Biochemist: The target is an N-acetylmuramidase domain-containing protein from Bacteroidota: MAITEAQFQQVANKSGIEVATIKAVNEVEAAGNGFFQDGRPKILFEGHIFWKQLKKKGINPESVQAGNEEVLYPVRDQKKYLKGVKEYDRLNKAIAIDEEAALSSASWGAFQIMGFNFKPAGFSNVKAFVDAMKKDEFEQLKAFSNFITALNLNVNLANHDWKGFAFSYNGKEYLKNKYDSKLKAAYEKFSH

The starting binder is: MPTDEELREMLRALFKEIENLSLKEKIKIYQEIAKRFPDEGDEEAMIILIDVIEESDDELFKPR

Structure prediction before any mutation:
């Protein structure tokens, strides 16, 4: 179900950002409606983050790596990514090793928030965060709004500092895909 | 004027010193450093900055 005007206004009020800016960020930064065709949230599983998450829990990644090389490796390896919904095959394999670490090591929904960022996203644990990502686009937007506010990125958006926001949120993609210019154009569209 | 590698090493040393700060605090520092690069013609320095941030906090940026 698409995000309503009232829902956009609710997010705008809470974040201290204009409705037109919230709509602009949603248009530019969202990966579609945040769901695969089968109704599950969009994910990308990060095996090098899983390595770090297991270590934080006192689980030696090397001791569980054999047979799990598609989901567990010490350094980012983009060749391991499957396309789209098949990423759930990788996530499920990681869940069989450790559910909390696996959920923490995937990015979730339209805004691709990493599960380990559940606290700044407004949740007490990663499972609560994932449950919210499963609900709808509005819950995904709310989590995103909480996340950027916790990192003070709402200040950049409130000041129309599109470059500062895109630099901080998109990293290298900001330069390649011109997210700052896209945000400015979208804001101008929605502010009328 | 530092070479590309000298800039990388300076940033690595700085980011090691701040590694225990909160993500919010680090983002503020990263943004202040980024403001030191002129908008036009300094994309290489910006790329170097982002590269070193990713070495230190690869969890910061949206994954790809």
């Amino acid at each position: 179900m698409a995000i309503t005007e009232a829902q956009f206004q609710q997010v705008a009020n809470k974040s201290g950002i204009e409705v037109a800016t919230i709509k602009a960020v949603n248009e530019v930064e969202a990966a579609g409606n945040g769901f695969f065709q089968d109704g599950r949230p969009k994910i990308l599983f990060e095996g090098h983050i899983f390595w770090k998450q297991l270590k934080k829990k006192g689980i030696n990644p090397e001791s569980v790596q054999a047979g799990n090389e598609e989901v567990l490796y010490p350094v980012r390896d983009q060749k391991k990514y499957l396309k789209g919904v098949k990423e759930y095959d990788r996530l499920n394999k990681a869940i069989a090793i450790d559910e909390e670490a696996a959920l923490s090591s995937a990015s979730w929904g339209a805004f691709q928030i990493m599960g380990f960022n559940f606290k700044p996203a407004g949740f007490s644990n990663v499972k609560a965060f994932v449950d919210a990502m499963k609900k709808d686009e509005f819950e995904q937007l709310k989590a995103f709004s909480n996340f950027i506010t916790a990192l003070n990125l709402n200040v950049n958006l409130a000041n129309h500092d599109w470059k500062g926001f895109a630099f901080s949120y998109n990293g290298k993609e900001y330069l390649k895909n011109k997210y700052d210019s896209k945000l400015k154009a979208a804001y101008e569209k929605f502010s009328h | 004027m530092p070479t590309d590698e000298e800039l990388r090493e300076m940033l690595r040393a700085l980011f090691k010193e701040i590694e225990n700060l909160s993500l919010k605090e680090k983002i503020k520092i990263y943004q202040e450093i980024a403001k030191r690069f002129p908008d036009e013609g300094d994309e290489e320095a910006m790329i170097i900055l982002i590269d070193v941030i990713e070495e230190s906090d690869d969890e910061l940026f949206k994954p790809r």

Structural biologist: Every structure and binding effect here is a model's prediction, not an experimental finding.

Biochemist: Gain, loss or no change from L60F/F61Q?

Structural biologist: A predicted loss. In the binder's tail loop, F60 settles against target S168, which leucine only grazed. Q61, however, gives up phenylalanine's packing against target S168, N170 and G171, possibly the costlier change. The starting design remains the template, our best so far.

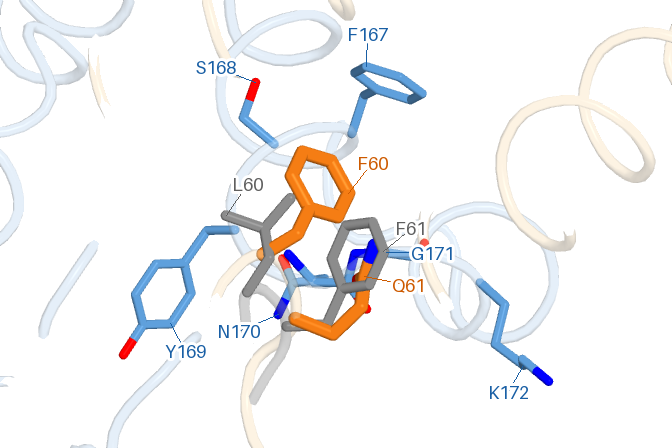
L60F/F61Q near target S168 and N170, with old side chains gray, new ones orange and target residues blue. Dashes in these pictures mark polar contacts in a single prediction; the description keeps to bonds found in a majority of the models.

Biochemist: How does the L49M/P63L mutant bind compared with the template?

Structural biologist: More weakly, by prediction. Binder position 49, in helix 3, still touches target F167. Replacing the rigid proline moves tail position 63 from target S107 and M114 to F147, L151 and Y169. Binder K62 loses its salt bridge to target E29, so the rearrangement may cost more than it earns.

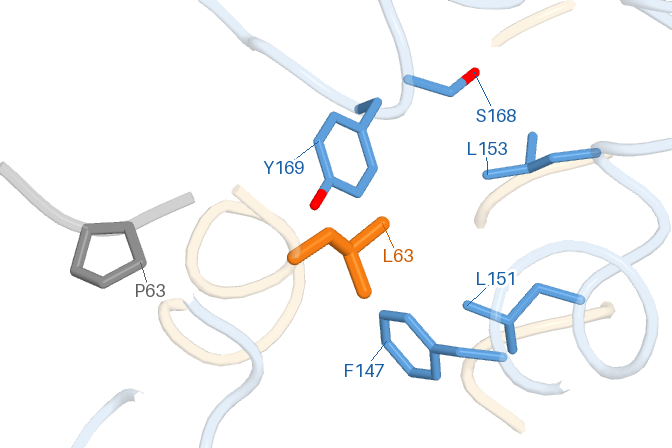
P63L near target F147, L151 and Y169, with the old binder overlaid.

Biochemist: Would A34N/D58F disrupt binding?

Structural biologist: Yes, it is predicted to weaken. N34, in helix 2, keeps alanine's contact with target F167 but puts a polar amide against that ring. F58 trades a salt bridge with target K52 for packing against target I49. Either could be responsible.

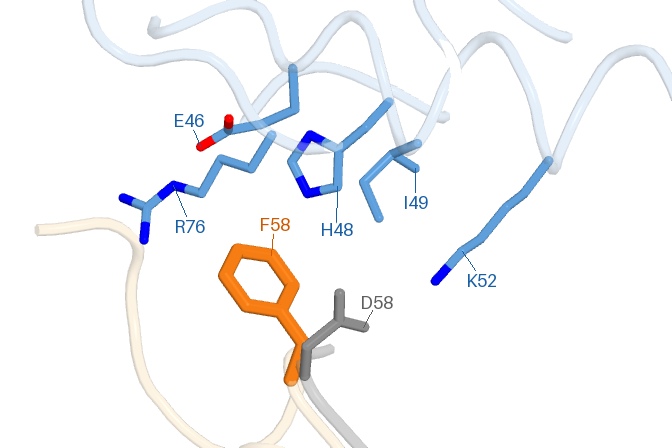
D58F near target I49 and K52.

Biochemist: Before I order Y30L/M46F, does it hurt binding?

Structural biologist: Yes, predicted binding suffers badly. Binder Y30 and M46 both lie against target F167, and M46 also reaches target L175. The mutant has no reliable placement, so I can only suspect that this hydrophobic cluster depends on side-chain shape.

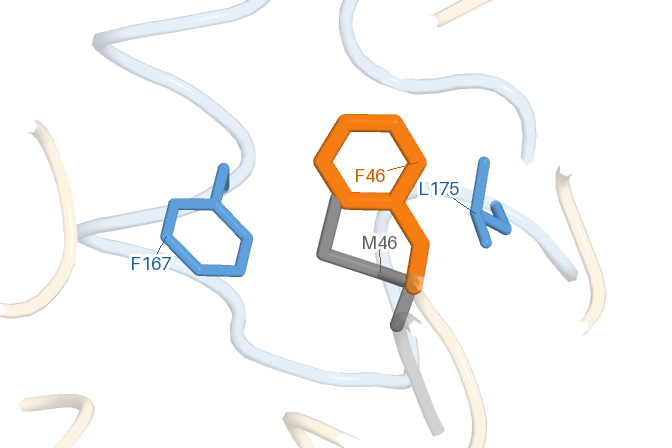
M46F near target F167 and L175.

Biochemist: Does D51G/R64Q weaken or strengthen the association?

Structural biologist: It weakens it in the model. Two salt bridges disappear, binder D51 to target K172 and binder R64 to target E173, although Q64 still touches E173. Glycine may also loosen helix 3.

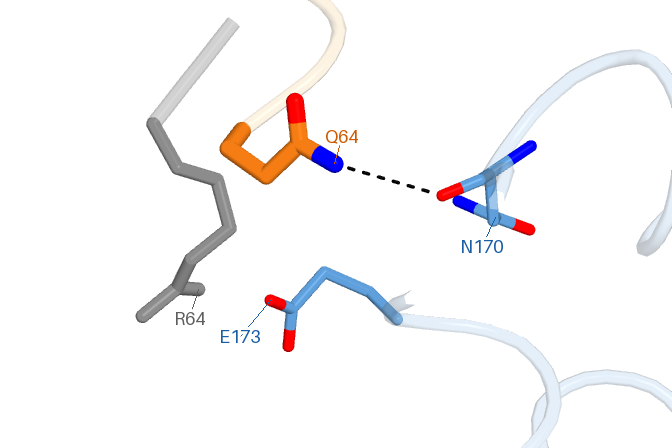
R64Q near target N170 and E173, with the old binder overlaid.

Biochemist: Is I27Y/L60Y a gain, a loss or no change?

Structural biologist: A large predicted loss. Position 27, in helix 2, leaves target L151 for S168, while Y60 makes a backbone hydrogen bond to target N117. Binder K62 loses its salt bridge to target E29 and backbone bond to Y169. The bulky rings may displace the tail.

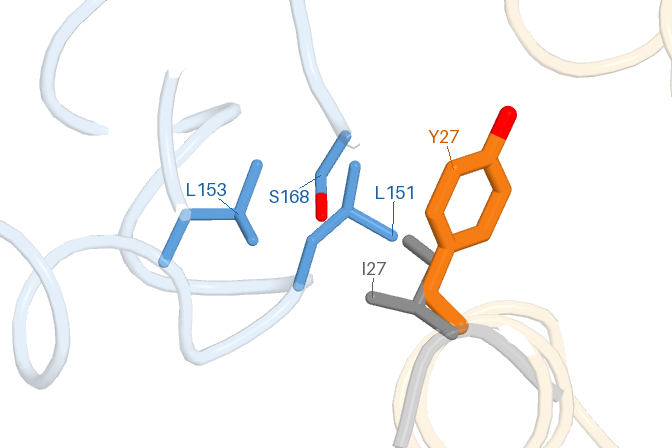
I27Y near target L151 and S168.

Biochemist: Describe how K24A/I50E binds relative to the template.

Structural biologist: More weakly, in the model. A24 keeps target L151 but no longer reaches N152. E50 touches target F167, G171 and K172 as isoleucine did, but a carboxylate probably suits that largely nonpolar patch poorly. Binder K62 loses the same two bonds again.

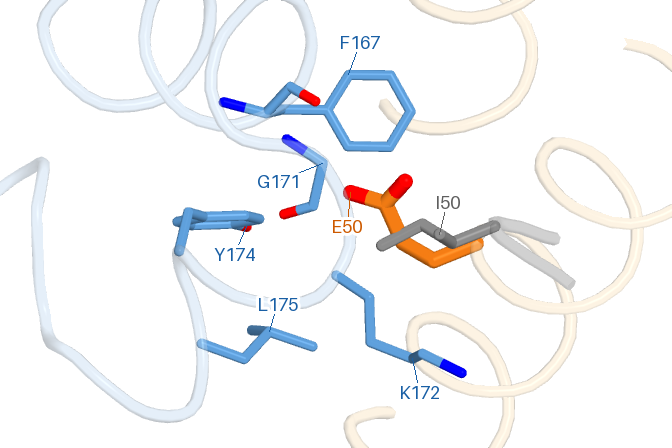
I50E near target F167, G171 and K172.

Biochemist: Would E59F/K62R disrupt binding?

Structural biologist: No, predicted binding looks undisturbed. F59 keeps target F116 but loses I49. R62 merely brushes target Q112, giving up lysine's bonds to target E29 and Y169. The contacts don't explain this tolerance, but those bonds appear dispensable. The template stays.

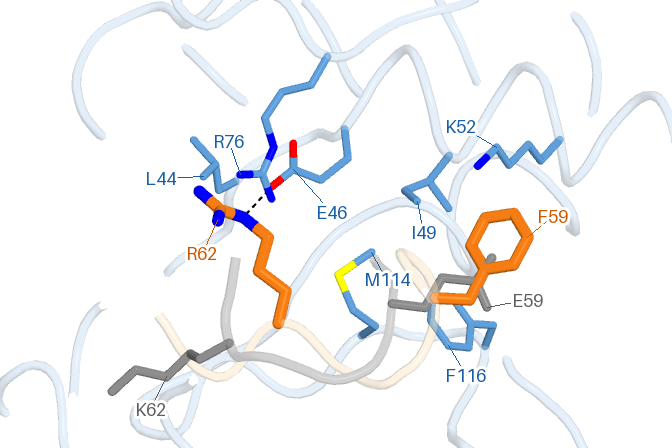
E59F/K62R near target I49, M114 and F116.

Biochemist: Before L23I/I50F goes on the order sheet, does it hurt?

Structural biologist: No, it is predicted to help. I23 only grazes target L151, where leucine packed. F50 keeps target F167, G171 and K172 and adds L175, so its larger ring plausibly fills the patch better. The tail shifts too: binder F61 meets target F147 and L151, and binder L60 makes a backbone hydrogen bond to target N117. This becomes the template.

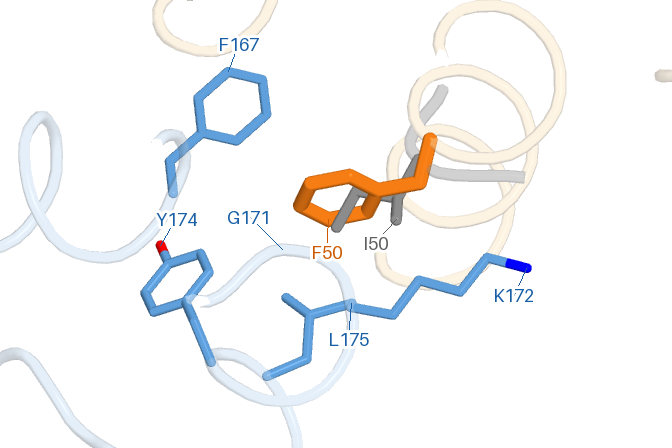
I50F near target F167, K172 and L175.

Biochemist: Does I27L/P38D weaken or strengthen the association?

Structural biologist: Neither, by prediction. L27 keeps target L151 and adds S168. In the loop after helix 2, D38 gains a salt bridge to target K163 while binder D39 loses its own, probably an even exchange. Neither edit is kept.

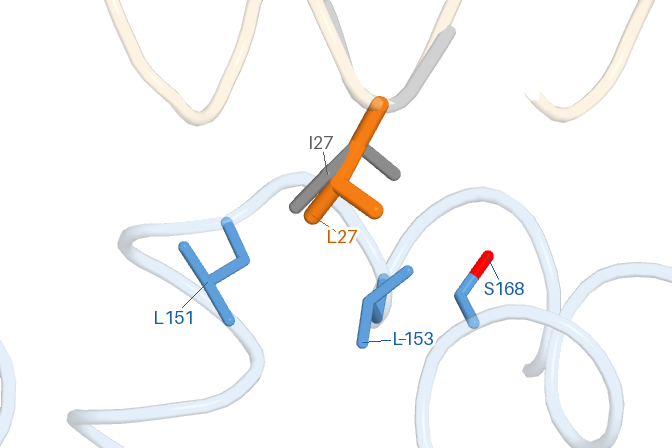
I27L near target L151 and S168.

Biochemist: Gain, loss or no change from E54M/R64L?

Structural biologist: No real predicted change. Binder E54 only skims target K172 in this template, so methionine forfeits little. R64 now hydrogen-bonds to the backbone of target E29 and A110 and touches Y179. Leucine loses all that, suggesting the binder's last residue contributes little. The template stays.

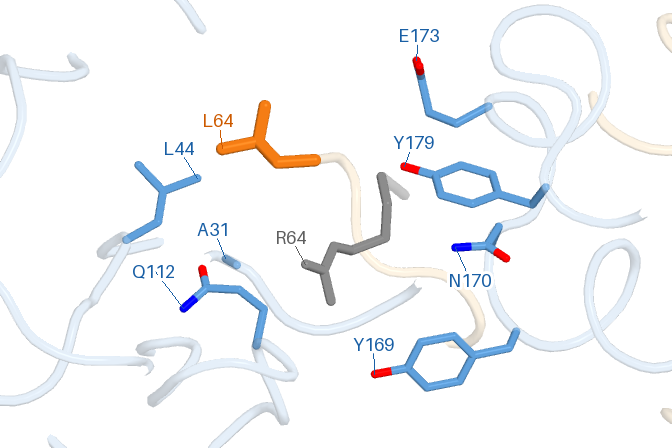
R64L near target L44 and Y179.

Biochemist: How does I27N/E59A compare with the template?

Structural biologist: It is expected to bind more weakly. N27 replaces hydrophobic packing against target L151 with a hydrogen bond to its backbone. A59 loses a hydrogen bond to target H48 but escapes the like charge of target E46. I suspect position 27, since E59F appeared in a neutral mutant.

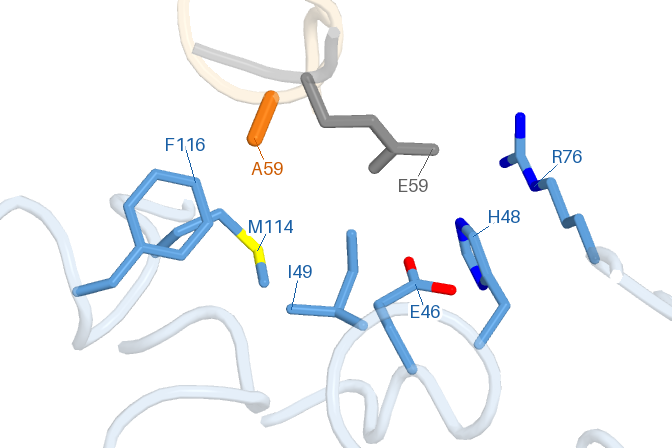
E59A near target E46, H48 and I49.

Biochemist: Would I23M/A34I disrupt binding?

Structural biologist: Yes, severely, in the prediction. M23 rests more fully against target L151, and I34 still touches target F167, but binder Q31 loses that ring. Branched isoleucine may crowd a spot sized for alanine, which would also fit the earlier loss with A34N.

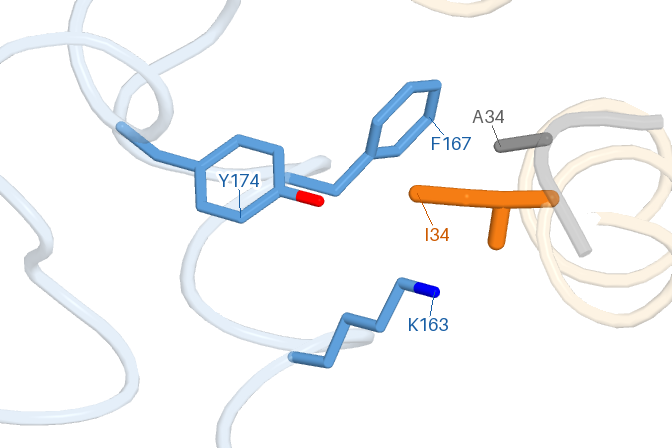
A34I near target F167 and Y174.

Biochemist: If I order E59S/R64Q, does binding suffer?

Structural biologist: No, the prediction is essentially neutral. S59 trades target H48 and I49 for F116, and Q64 trades arginine's hydrogen bonds for contact with target E173. Both tail positions seem permissive, which casts suspicion on the glycine in D51G/R64Q. The template stays.

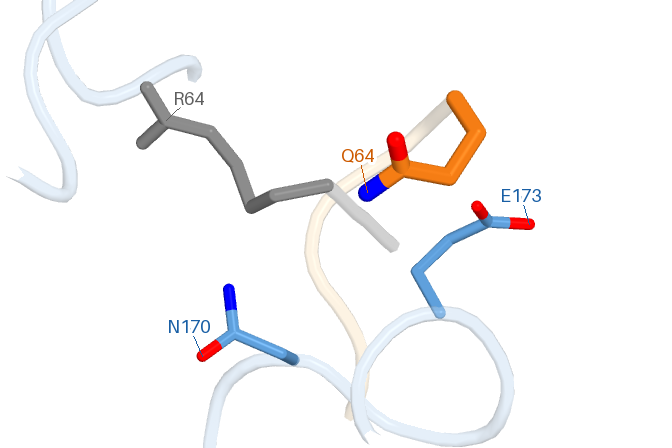
R64Q near target N170 and E173, with the old binder overlaid.

Biochemist: Does L49W/E54H weaken or strengthen the association?

Structural biologist: It weakens it greatly in the model, leaving no trustworthy binding arrangement to inspect. Binder L49 lies against target F167, while E54 hardly reaches target K172. Tryptophan may be too large beside F167, but that is inference.

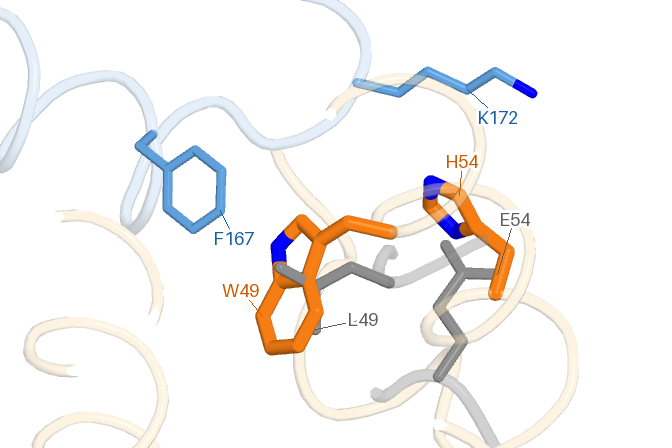
L49W/E54H near target F167 and K172.

Biochemist: Gain, loss or no change from I47M/F50V?

Structural biologist: A large computed loss. M47, in helix 3, meets target K172 and L175 more fully than isoleucine did, but V50 cannot reach L175 as phenylalanine did. That fits position 50 needing a large hydrophobic side chain, though methionine may share the blame.

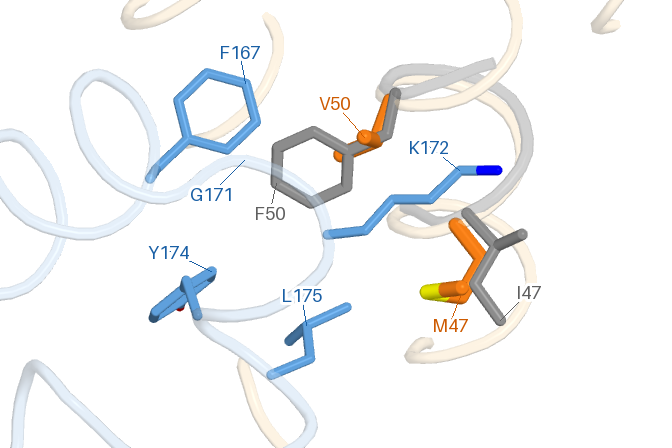
I47M/F50V near target F167, K172 and L175.

Biochemist: Describe how M46I/E59R binds compared with the template.

Structural biologist: Far more weakly, by prediction. R59 replaces repulsion from target E46 with a salt bridge and hydrogen-bonds to target S107. But binder I46 loses target F167 and only grazes L175. Losing flexible methionine's fit probably outweighs the tail's new bonds.

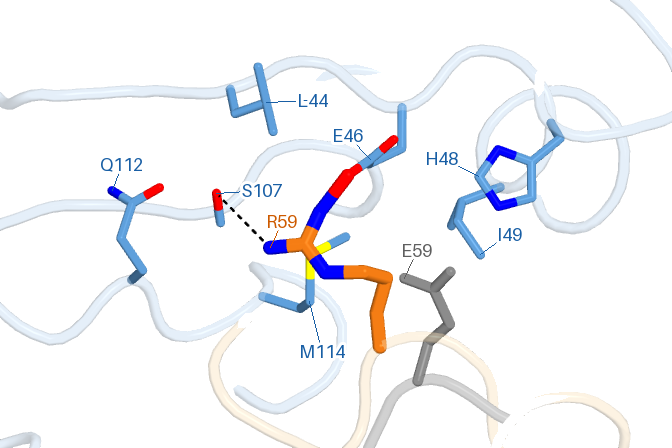
E59R near target E46, S107 and M114.

Biochemist: Would I47L/R64Q disrupt binding?

Structural biologist: No, it is predicted to enhance it. L47 rests against target L175, which isoleucine only skimmed, and binder F50 gains target Y174. Q64 loses arginine's hydrogen bonds and just brushes target E173. Better helix 3 packing is the likelier cause, though no mutant isolates it. This becomes the template.

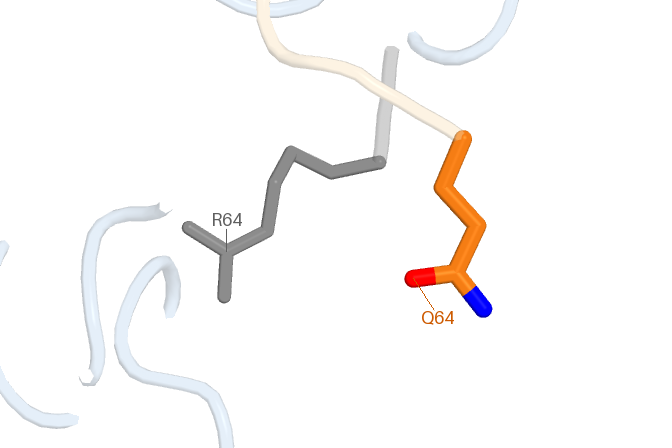
R64Q with the old binder overlaid and no target residue close enough to draw.

Biochemist: Which design is best overall?

Structural biologist: That one, carrying L23I/I47L/I50F/R64Q. It has a confidently modelled interface and better predicted binding than the start: MPTDEELREMLRALFKEIENLSIKEKIKIYQEIAKRFPDEGDEEAMLILFDVIEESDDELFKPQ

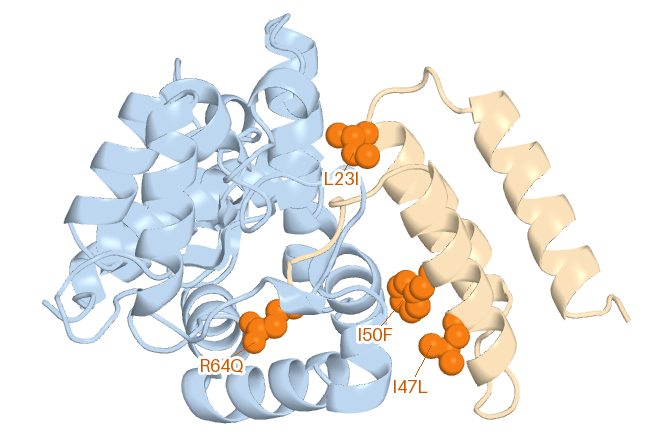
The final complex, with the target pale blue, the binder pale orange and changed side chains as orange spheres.

Biochemist: What does this target want from a binder?

Structural biologist: The predictions favor closely fitted hydrophobic packing around target F167 and L175. On the binder, that means aromatic F50, leucines at 47 and 49, flexible M46, Y30 and small A34. Target L151 suits isoleucine or leucine at binder position 27, while binder Q31 hydrogen-bonds to target N156 and S168. Salt bridges from binder D51 to target K172 and binder D58 to target K52 look worth keeping, as do the tail's F61 and P63. Binder positions 54, 59, 62 and 64 tolerate at least some changes.

The predictions argue against a small or charged residue at 50, larger side chains at 34, tryptophan at 49, replacing M46, and tyrosine or asparagine at 27. Because the edits came in pairs, each of these preferences is an inference.